Binder design against mitochondrial import inner membrane translocase subunit TIM50

Target, TIM50: MKGRKCLVLDLDETLVHSSFKILHQADFTIPVEIEGNYHNVYVIKRPGVDQFMKRVGELYEVVVFTASVSKGNYVKDLSQVGRDLKDTIIIDNSPTSYIFHPQHAVPISSWFSDAHDNELLDLIPVLEDLAGSNVQDVSLVLDVTL

Starting minibinder, 78 residues: QIYEFQFGKYPVYLIMQDLSEDEQIDYLISFFADDDDDDDELSEEEIALIRRLVENGAAEPLAFEIARKILEELFNNQ

This is the structural model for those sequences.
């Protein structure tokens, strides 16, 4: 523990989009062996994700919490993160994931392929402000930003 | 379960959601039938493969392998 706040990030349709179907715009592929046969997972990176990940890694303890389910809408139990909620922020494209802690969430849209998306980069200044030691409880800031 | 990865100067942690067998099936369906315009017809062979992966306990290790490798790519300077 370095006294940093915790940033909980969803993976699929938040930072990347991935599929076993060929994505011609894929940034990389992940070969996996299934029953002796190789299959490729094709992955596209959301615009600005590299800059985003670098910056939040400097500011927060980063936790990727992924269901890896079909973009399914499952509640994420933030108690598994093991951090005080007042120091915990979640970014997830599915509001169901944070239904019990909406005051700790920064919403983001589901992303599949739009190359002109700027949502990750637009969040960086917000996350820089929330990381400041003058913020004692993130929910108080997120709750009053009507 | 919390898994730790080291990226340069800082660690990143990975938590995999525990999934029921039905949820594991849904996960694999999403990877095989990604097109939201025509999402209803997996082949009988694909459905059988998905059920075998879940039945044999292979879906969770596969999901972890994919997530881990995606994170390794995101956190590499390459």
């Amino acid at each position: 523990m370095k006294g940093r706040k915790c940033l909980v990030l969803d993976l699929d349709e938040t930072l990347v989009h991935s599929s076993f179907k060929i994505l011609h715009q894929a940034d990389f592929t992940i070969p996996v062996e299934i029953e002796g046969n190789y299959h490729n997972v094709y992955v596209i990176k959301r615009p600005g994700v590299d800059q985003f990940m670098k910056r939040v890694g400097e500011l927060y303890e980063v936790v990727v919490f992924t269901a890896s389910v079909s973009k399914g809408n499952y509640v994420k139990d933030l108690s598994q993160v093991g951090r005080d909620l007042k120091d915990t922020i979640i970014i997830d494209n599915s509001p169901t994931s944070y239904i019990f802690h909406p005051q700790h969430a920064v919403p983001i849209s589901s992303w599949f392929s739009d190359a002109h998306d700027n949502e990750l980069l637009d969040l960086i200044p917000v996350l820089e402000d929330l990381a400041g030691s003058n913020v004692q409880d993130v929910s108080l800031v997120l709750d009053v930003t009507l | 379960q919390i898994y730790e990865f080291q990226f340069g100067k800082y660690p990143v942690y990975l938590i995999m959601q525990d999934l029921s067998e039905d949820e594991q099936i849904d996960y694999l369906i999403s990877f095989f039938a990604d097109d939201d315009d025509d999402d209803d017809e997996l082949s009988e062979e694909e459905i059988a493969l998905i059920r075998r992966l879940v039945e044999n306990g292979a879906a969770e290790p596969l999901a972890f392998e994919i997530a881990r490798k995606i994170l390794e790519e995101l956190f590499n300077n390459q």

All structures and binding effects described here come from computational prediction, and none has been measured.

1. The binder variant F32L+E73F+L74Q is predicted to destabilize the complex severely relative to the starting design, the initial baseline. In binder helix 3, L74 lies against target V16, K45 and V49, whereas Q74 meets target M53 in a shifted pose. Position 73 moves from target F28 to D50, while L32 keeps target F20 and adds S18. A polar amide probably suits the leucine's largely hydrophobic site poorly, although the three effects cannot be separated.

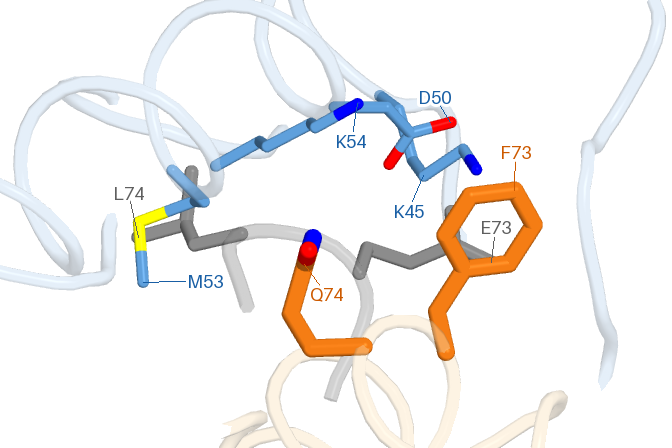
L74Q and E73F near target K45, D50, M53 and K54, with the old binder laid onto the new pose, old side chains in gray, new ones in orange and target residues in blue. Dashes in these pictures mark polar contacts in a single prediction; the text counts only contacts that most of the models share.

2. Y10T+F31Q leaves predicted stability about the same. T10 loses the tyrosine's hydrogen bond to the backbone of target M53. Q31 gives up packing against target S19 but stays on F20 and forms a backbone hydrogen bond with it, so losses and gains may cancel. The baseline is unchanged.

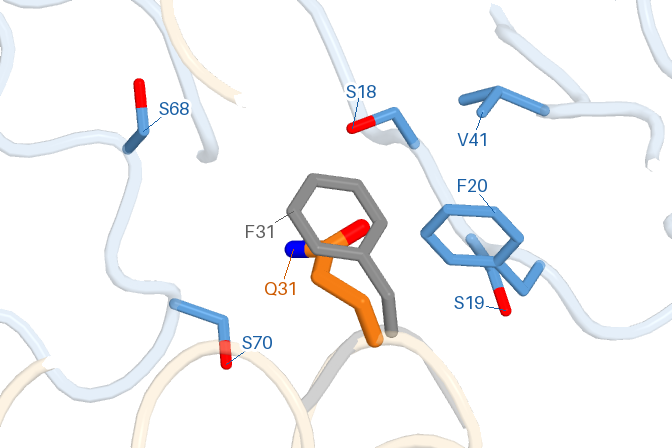
F31Q beside target S18, S19, F20 and V41.

3. Y27E+D34G is predicted to stabilize the complex and becomes the baseline. In binder helix 1, Y27 rests against target S68 and V69. E27 instead hydrogen-bonds to target S70 and Y74 and to the backbone of K71 and G72. Binder position 34 only grazes the target in either form. The likelier source of the gain is therefore the carboxylate, which can accept several hydrogen bonds from a loop.

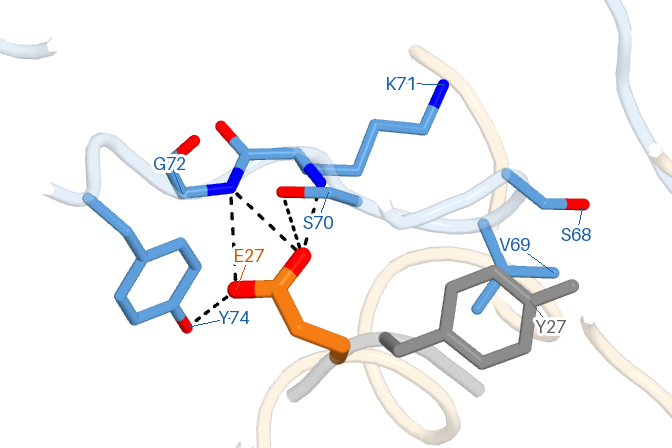
Y27E among target S68, V69, S70, K71, G72 and Y74.

4. I15E+M16Q+Q17E is predicted to destabilize the complex. In the baseline, binder I15 and Q17 pair with the target strand through backbone hydrogen bonds at V64 and T66, and the isoleucine covers target V63, F65, Q80 and V81. Neither glutamate holds a steady contact, and the pose shifts, with Q16 bonding to the backbone of target N73. Charges facing this mostly nonpolar surface plausibly undo the strand pairing.

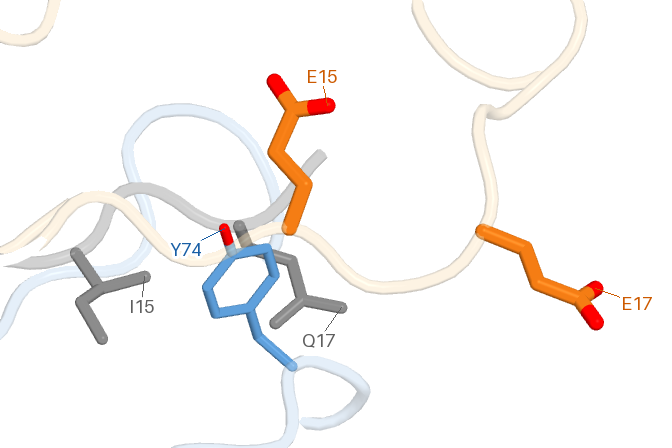
I15E and Q17E with target Y74, the old binder superimposed on the new pose.

5. With K9Q+S30A+E73V, the predicted stability of the complex is essentially unchanged. Position 9 has no lasting target contact before or after, A30 settles against target K71, and V73 touches target F28 as the glutamate does. That contact does not appear to need a charge. The replacements are not carried forward.

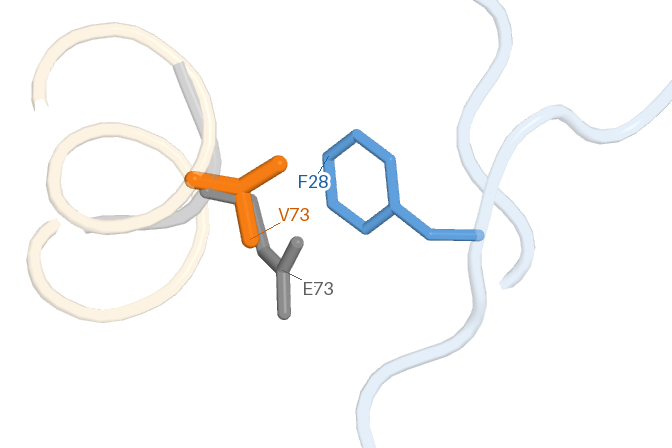
E73V next to target F28.

6. R52K+L62G is predicted to destabilize the complex greatly. K52 lies against target I34 and E35 but lacks the arginine's salt bridge to E35. G62 has no side chain to replace the leucine on target V32 and I34, and glycine may also loosen binder helix 3. Either replacement, or both, could account for the loss.

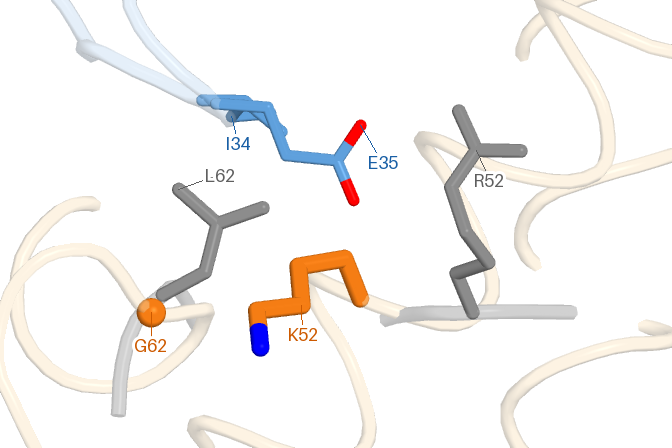
R52K and L62G near target I34 and E35, with the old binder laid onto the new pose.

7. For L19F+E27L+A33V, the prediction is a less stable complex. L27 makes no steady contact, so the glutamate's hydrogen bonds to target S70, K71, G72 and Y74 disappear. Position 19 moves from target Y74 to A67 and S68, and V33 loses a backbone hydrogen bond to target K21. The result is consistent with a role for the E27 network but does not isolate it.

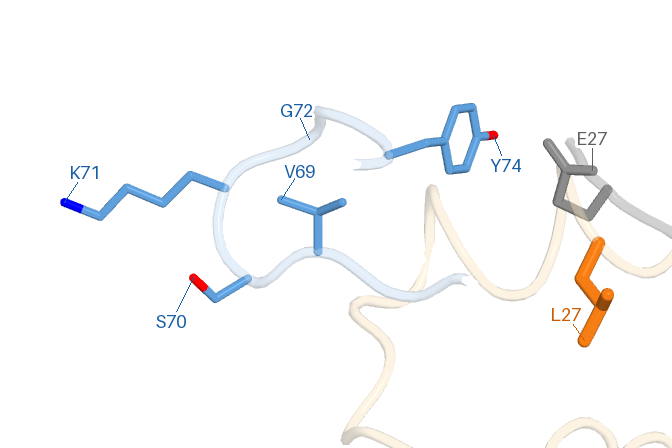
E27L beside target V69, S70, K71, G72 and Y74.

8. I15L+E27Y is predicted to destabilize the complex. L15 preserves the strand pairing and most of the packing but loses target V63. Restoring Y27 exchanges the loop hydrogen bonds for contact with target V69 and S70. The missing bonds are a likely cause, although leucine may also fit the strand less well than β-branched isoleucine.

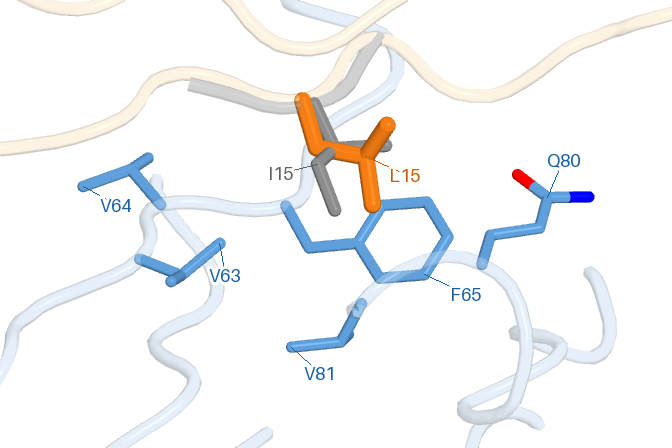
I15L with target V63, V64, F65, Q80 and V81.

9. I2E+F31Y+A33G has no appreciable effect on predicted stability. E2 gains a salt bridge to target R83. Y31 keeps the ring's contacts with target S18, S19, F20, V41 and V69 and adds hydrogen bonds to S18 and the F20 backbone, while G33 loses its bond to target K21. The new polar contacts may only offset the costs of desolvation and glycine flexibility. The baseline stands.

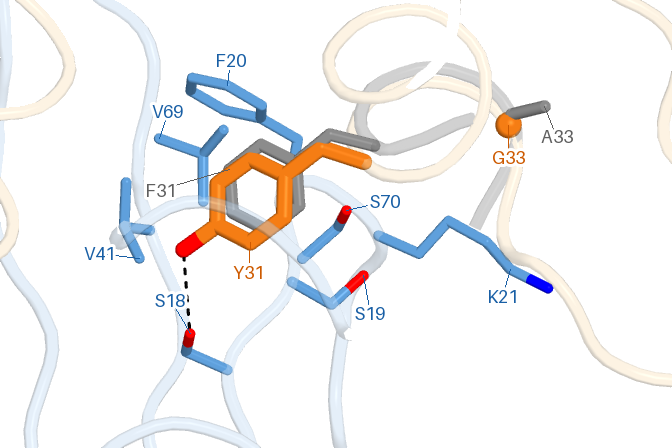
F31Y and A33G near target S18, S19, F20, K21, V41 and V69.

10. The pair E23P+A67D is predicted to destabilize the complex. The small A67 only brushes the target, whereas D67 presses on target L11 and brings its negative charge close to target D12. Proline, which can distort a helix, moves the contact at position 23 from target Y74 to V69. Both charge repulsion and an altered binder helix 1 are plausible causes.

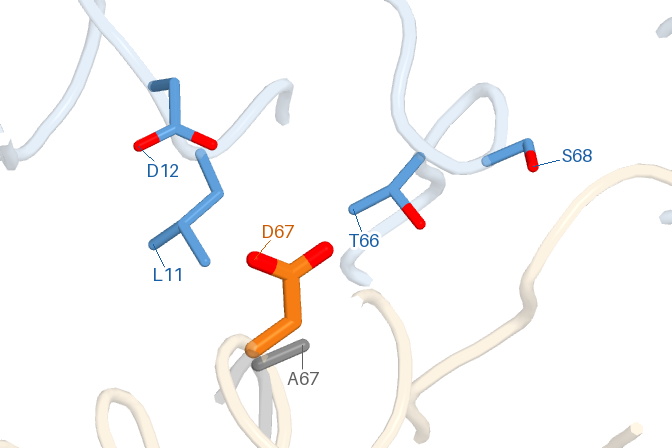
A67D facing target L11, D12, T66 and S68.

11. E65D+I70V+L71Y lowers the predicted stability of the complex. V70 retains target L11, V16 and I30 but, being one carbon smaller, no longer reaches V43. The bulkier Y71 stays on target V64, and position 65 remains marginal. Binder Y10 and V12 also lose target G57 and V62, respectively, suggesting that repacking helix 3 disturbs the binder strand.

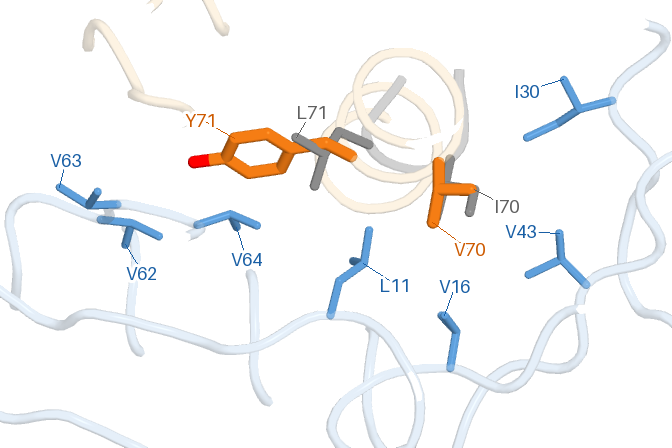
I70V and L71Y among target L11, V16, I30, V43 and V64.

12. Q17K+F31L+L71N is predicted to destabilize the complex. K17 touches only target Y74, giving up the glutamine's packing against F65 and A67 and its hydrogen bonds to the T66 and V75 backbones. Polar N71 largely withdraws from target V64, and L31 keeps target S19 and F20 but covers less surface than phenylalanine. Each position loses contacts, so this variant alone cannot apportion the effect.

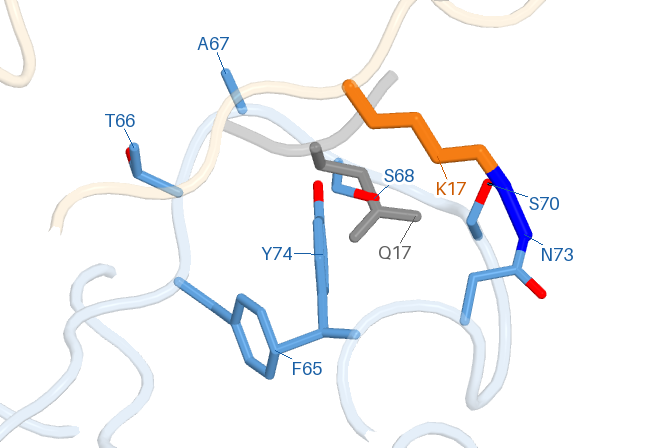
Q17K near target F65, T66, A67 and Y74.

13. P11T+D18E+D35Y is predicted to stabilize the complex, and all three replacements join the baseline. In a binder loop, Y35 trades the aspartate's salt bridge with target K71 for packing against target F112. Positions 11 and 18 have little or no target contact in either form. The aromatic pairing may be worth more than the salt bridge, and threonine may suit the binder strand better than proline, but neither is tested alone.

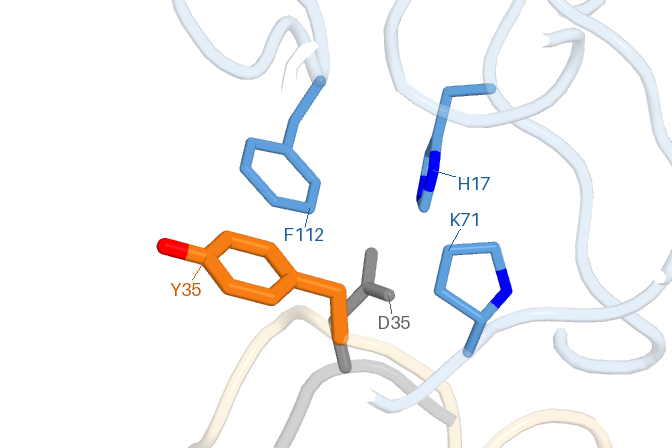
D35Y with target H17, K71 and F112.

14. I15E+D36G is predicted to destabilize the complex relative to the new baseline. E15 keeps the backbone bonds to target V64 and T66 and the contact with F65, but loses V63, Q80 and V81. G36 gives up only a glancing contact with target K21. Strand pairing thus seems insufficient without hydrophobic packing at binder position 15.

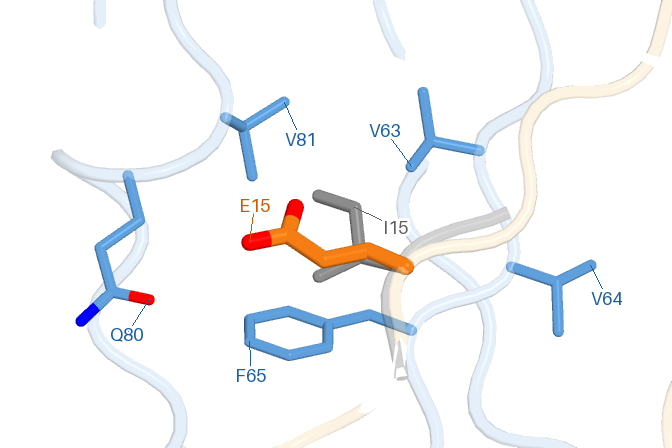
I15E beside target V63, V64, F65, Q80 and V81.

15. F31L+K69Q is predicted to be roughly neutral and is not retained. L31 loses target S18 and V41 but preserves the packing against S19, F20 and V69 and the hydrogen bonds made by its own backbone. Q69 rests on target I30 as the lysine does. This tolerance suggests that the loss in variant 12 owes more to Q17K or L71N.

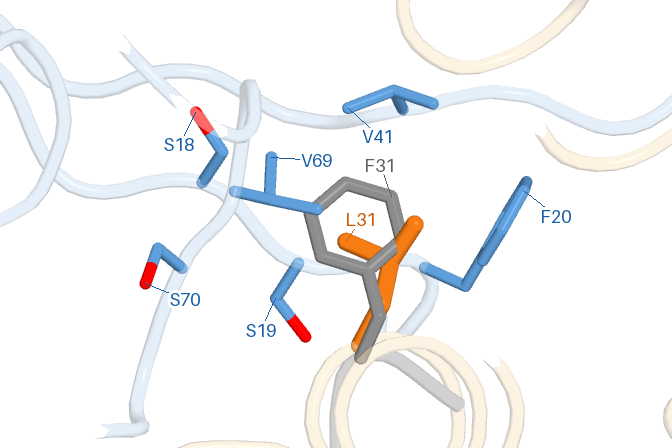
F31L among target S18, S19, F20, V41 and V69.

16. With F31L+D36G+K69Q, the complex is predicted to be about as stable as the baseline, which is kept. L31 and Q69 behave as in variant 15, and G36 loses the light touch on target K21. Because adding D36G makes little difference here, I15E is the probable cause of the loss in variant 14.

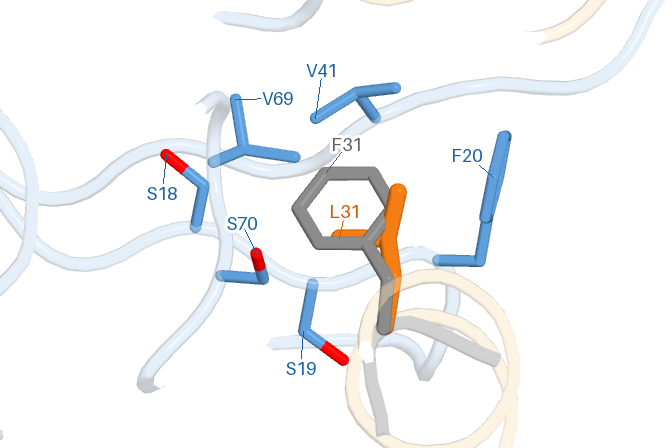
F31L in this variant, with target S18, S19, F20, V41, V69 and S70.

17. I15L+E27Y+D38E is predicted to destabilize the complex. L15 remains paired with the target strand but loses V63 and V81. Y27 touches only target S70 and forms none of the glutamate's hydrogen bonds, while position 38 has no steady contact either way. The outcome echoes variant 8, again without separating positions 15 and 27.

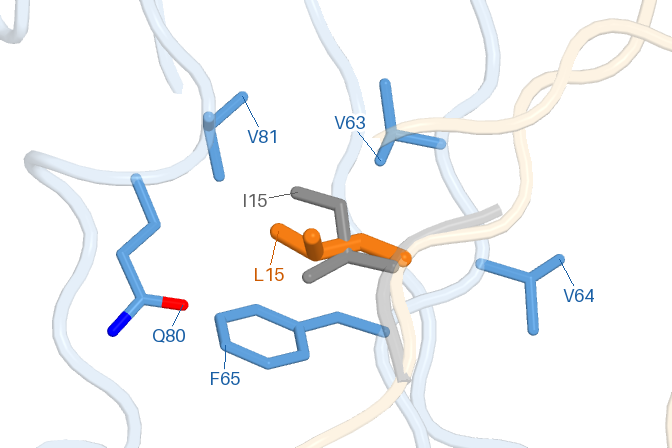
I15L near target V63, V64, F65, Q80 and V81.

The best design carries P11T+D18E+Y27E+D34G+D35Y, from variants 3 and 13. It is predicted to form a far more stable complex than the starting design, and its interface is modelled with confidence.

Final sequence: QIYEFQFGKYTVYLIMQELSEDEQIDELISFFAGYDDDDDELSEEEIALIRRLVENGAAEPLAFEIARKILEELFNNQ

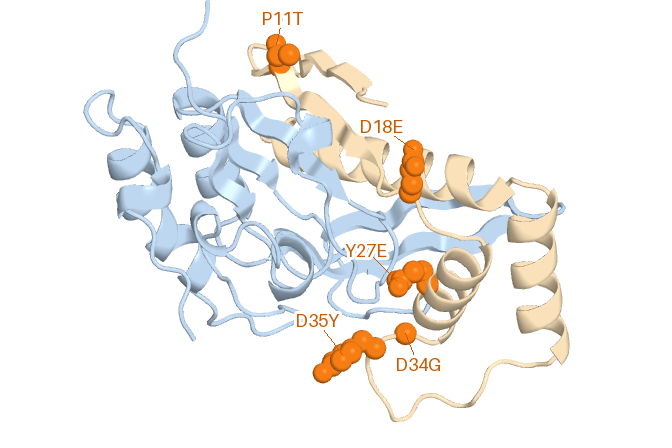
The final complex, with the target in pale blue, the binder in pale orange and side chains that differ from the start as orange spheres.

Against TIM50, the predictions favor a binder whose residues Y13 to Q17 pair through their backbone with target V62, V64 and T66. Isoleucine is the preferred residue tried at position 15, covering target V63, F65 and V81, and Q17 adds a hydrogen bond to the backbone of target V75. They also favor glutamate at position 27, accepting hydrogen bonds from the target loop between S70 and Y74, and an aromatic residue at position 35 beside target F112. Helices 2 and 3 appear best served by R52 opposite target E35 and by aliphatic side chains: L62 on target V32, I70 among target L11, V16, I30 and V43, L71 on target V64, and L74 against target V16 and V49. These preferences are inferred from replacements made in combination.

Binder positions 31 and 69 tolerate some variation, and extra polar contacts do not necessarily raise predicted stability. The predictions disfavor variants that put a charge at position 15 or 17, leucine or tyrosine at 27, or an acid at 67 near target D12. They likewise disfavor those with proline at 23, glycine at 62, or smaller or more polar side chains at 70, 71 and 74 on the hydrophobic face of helix 3.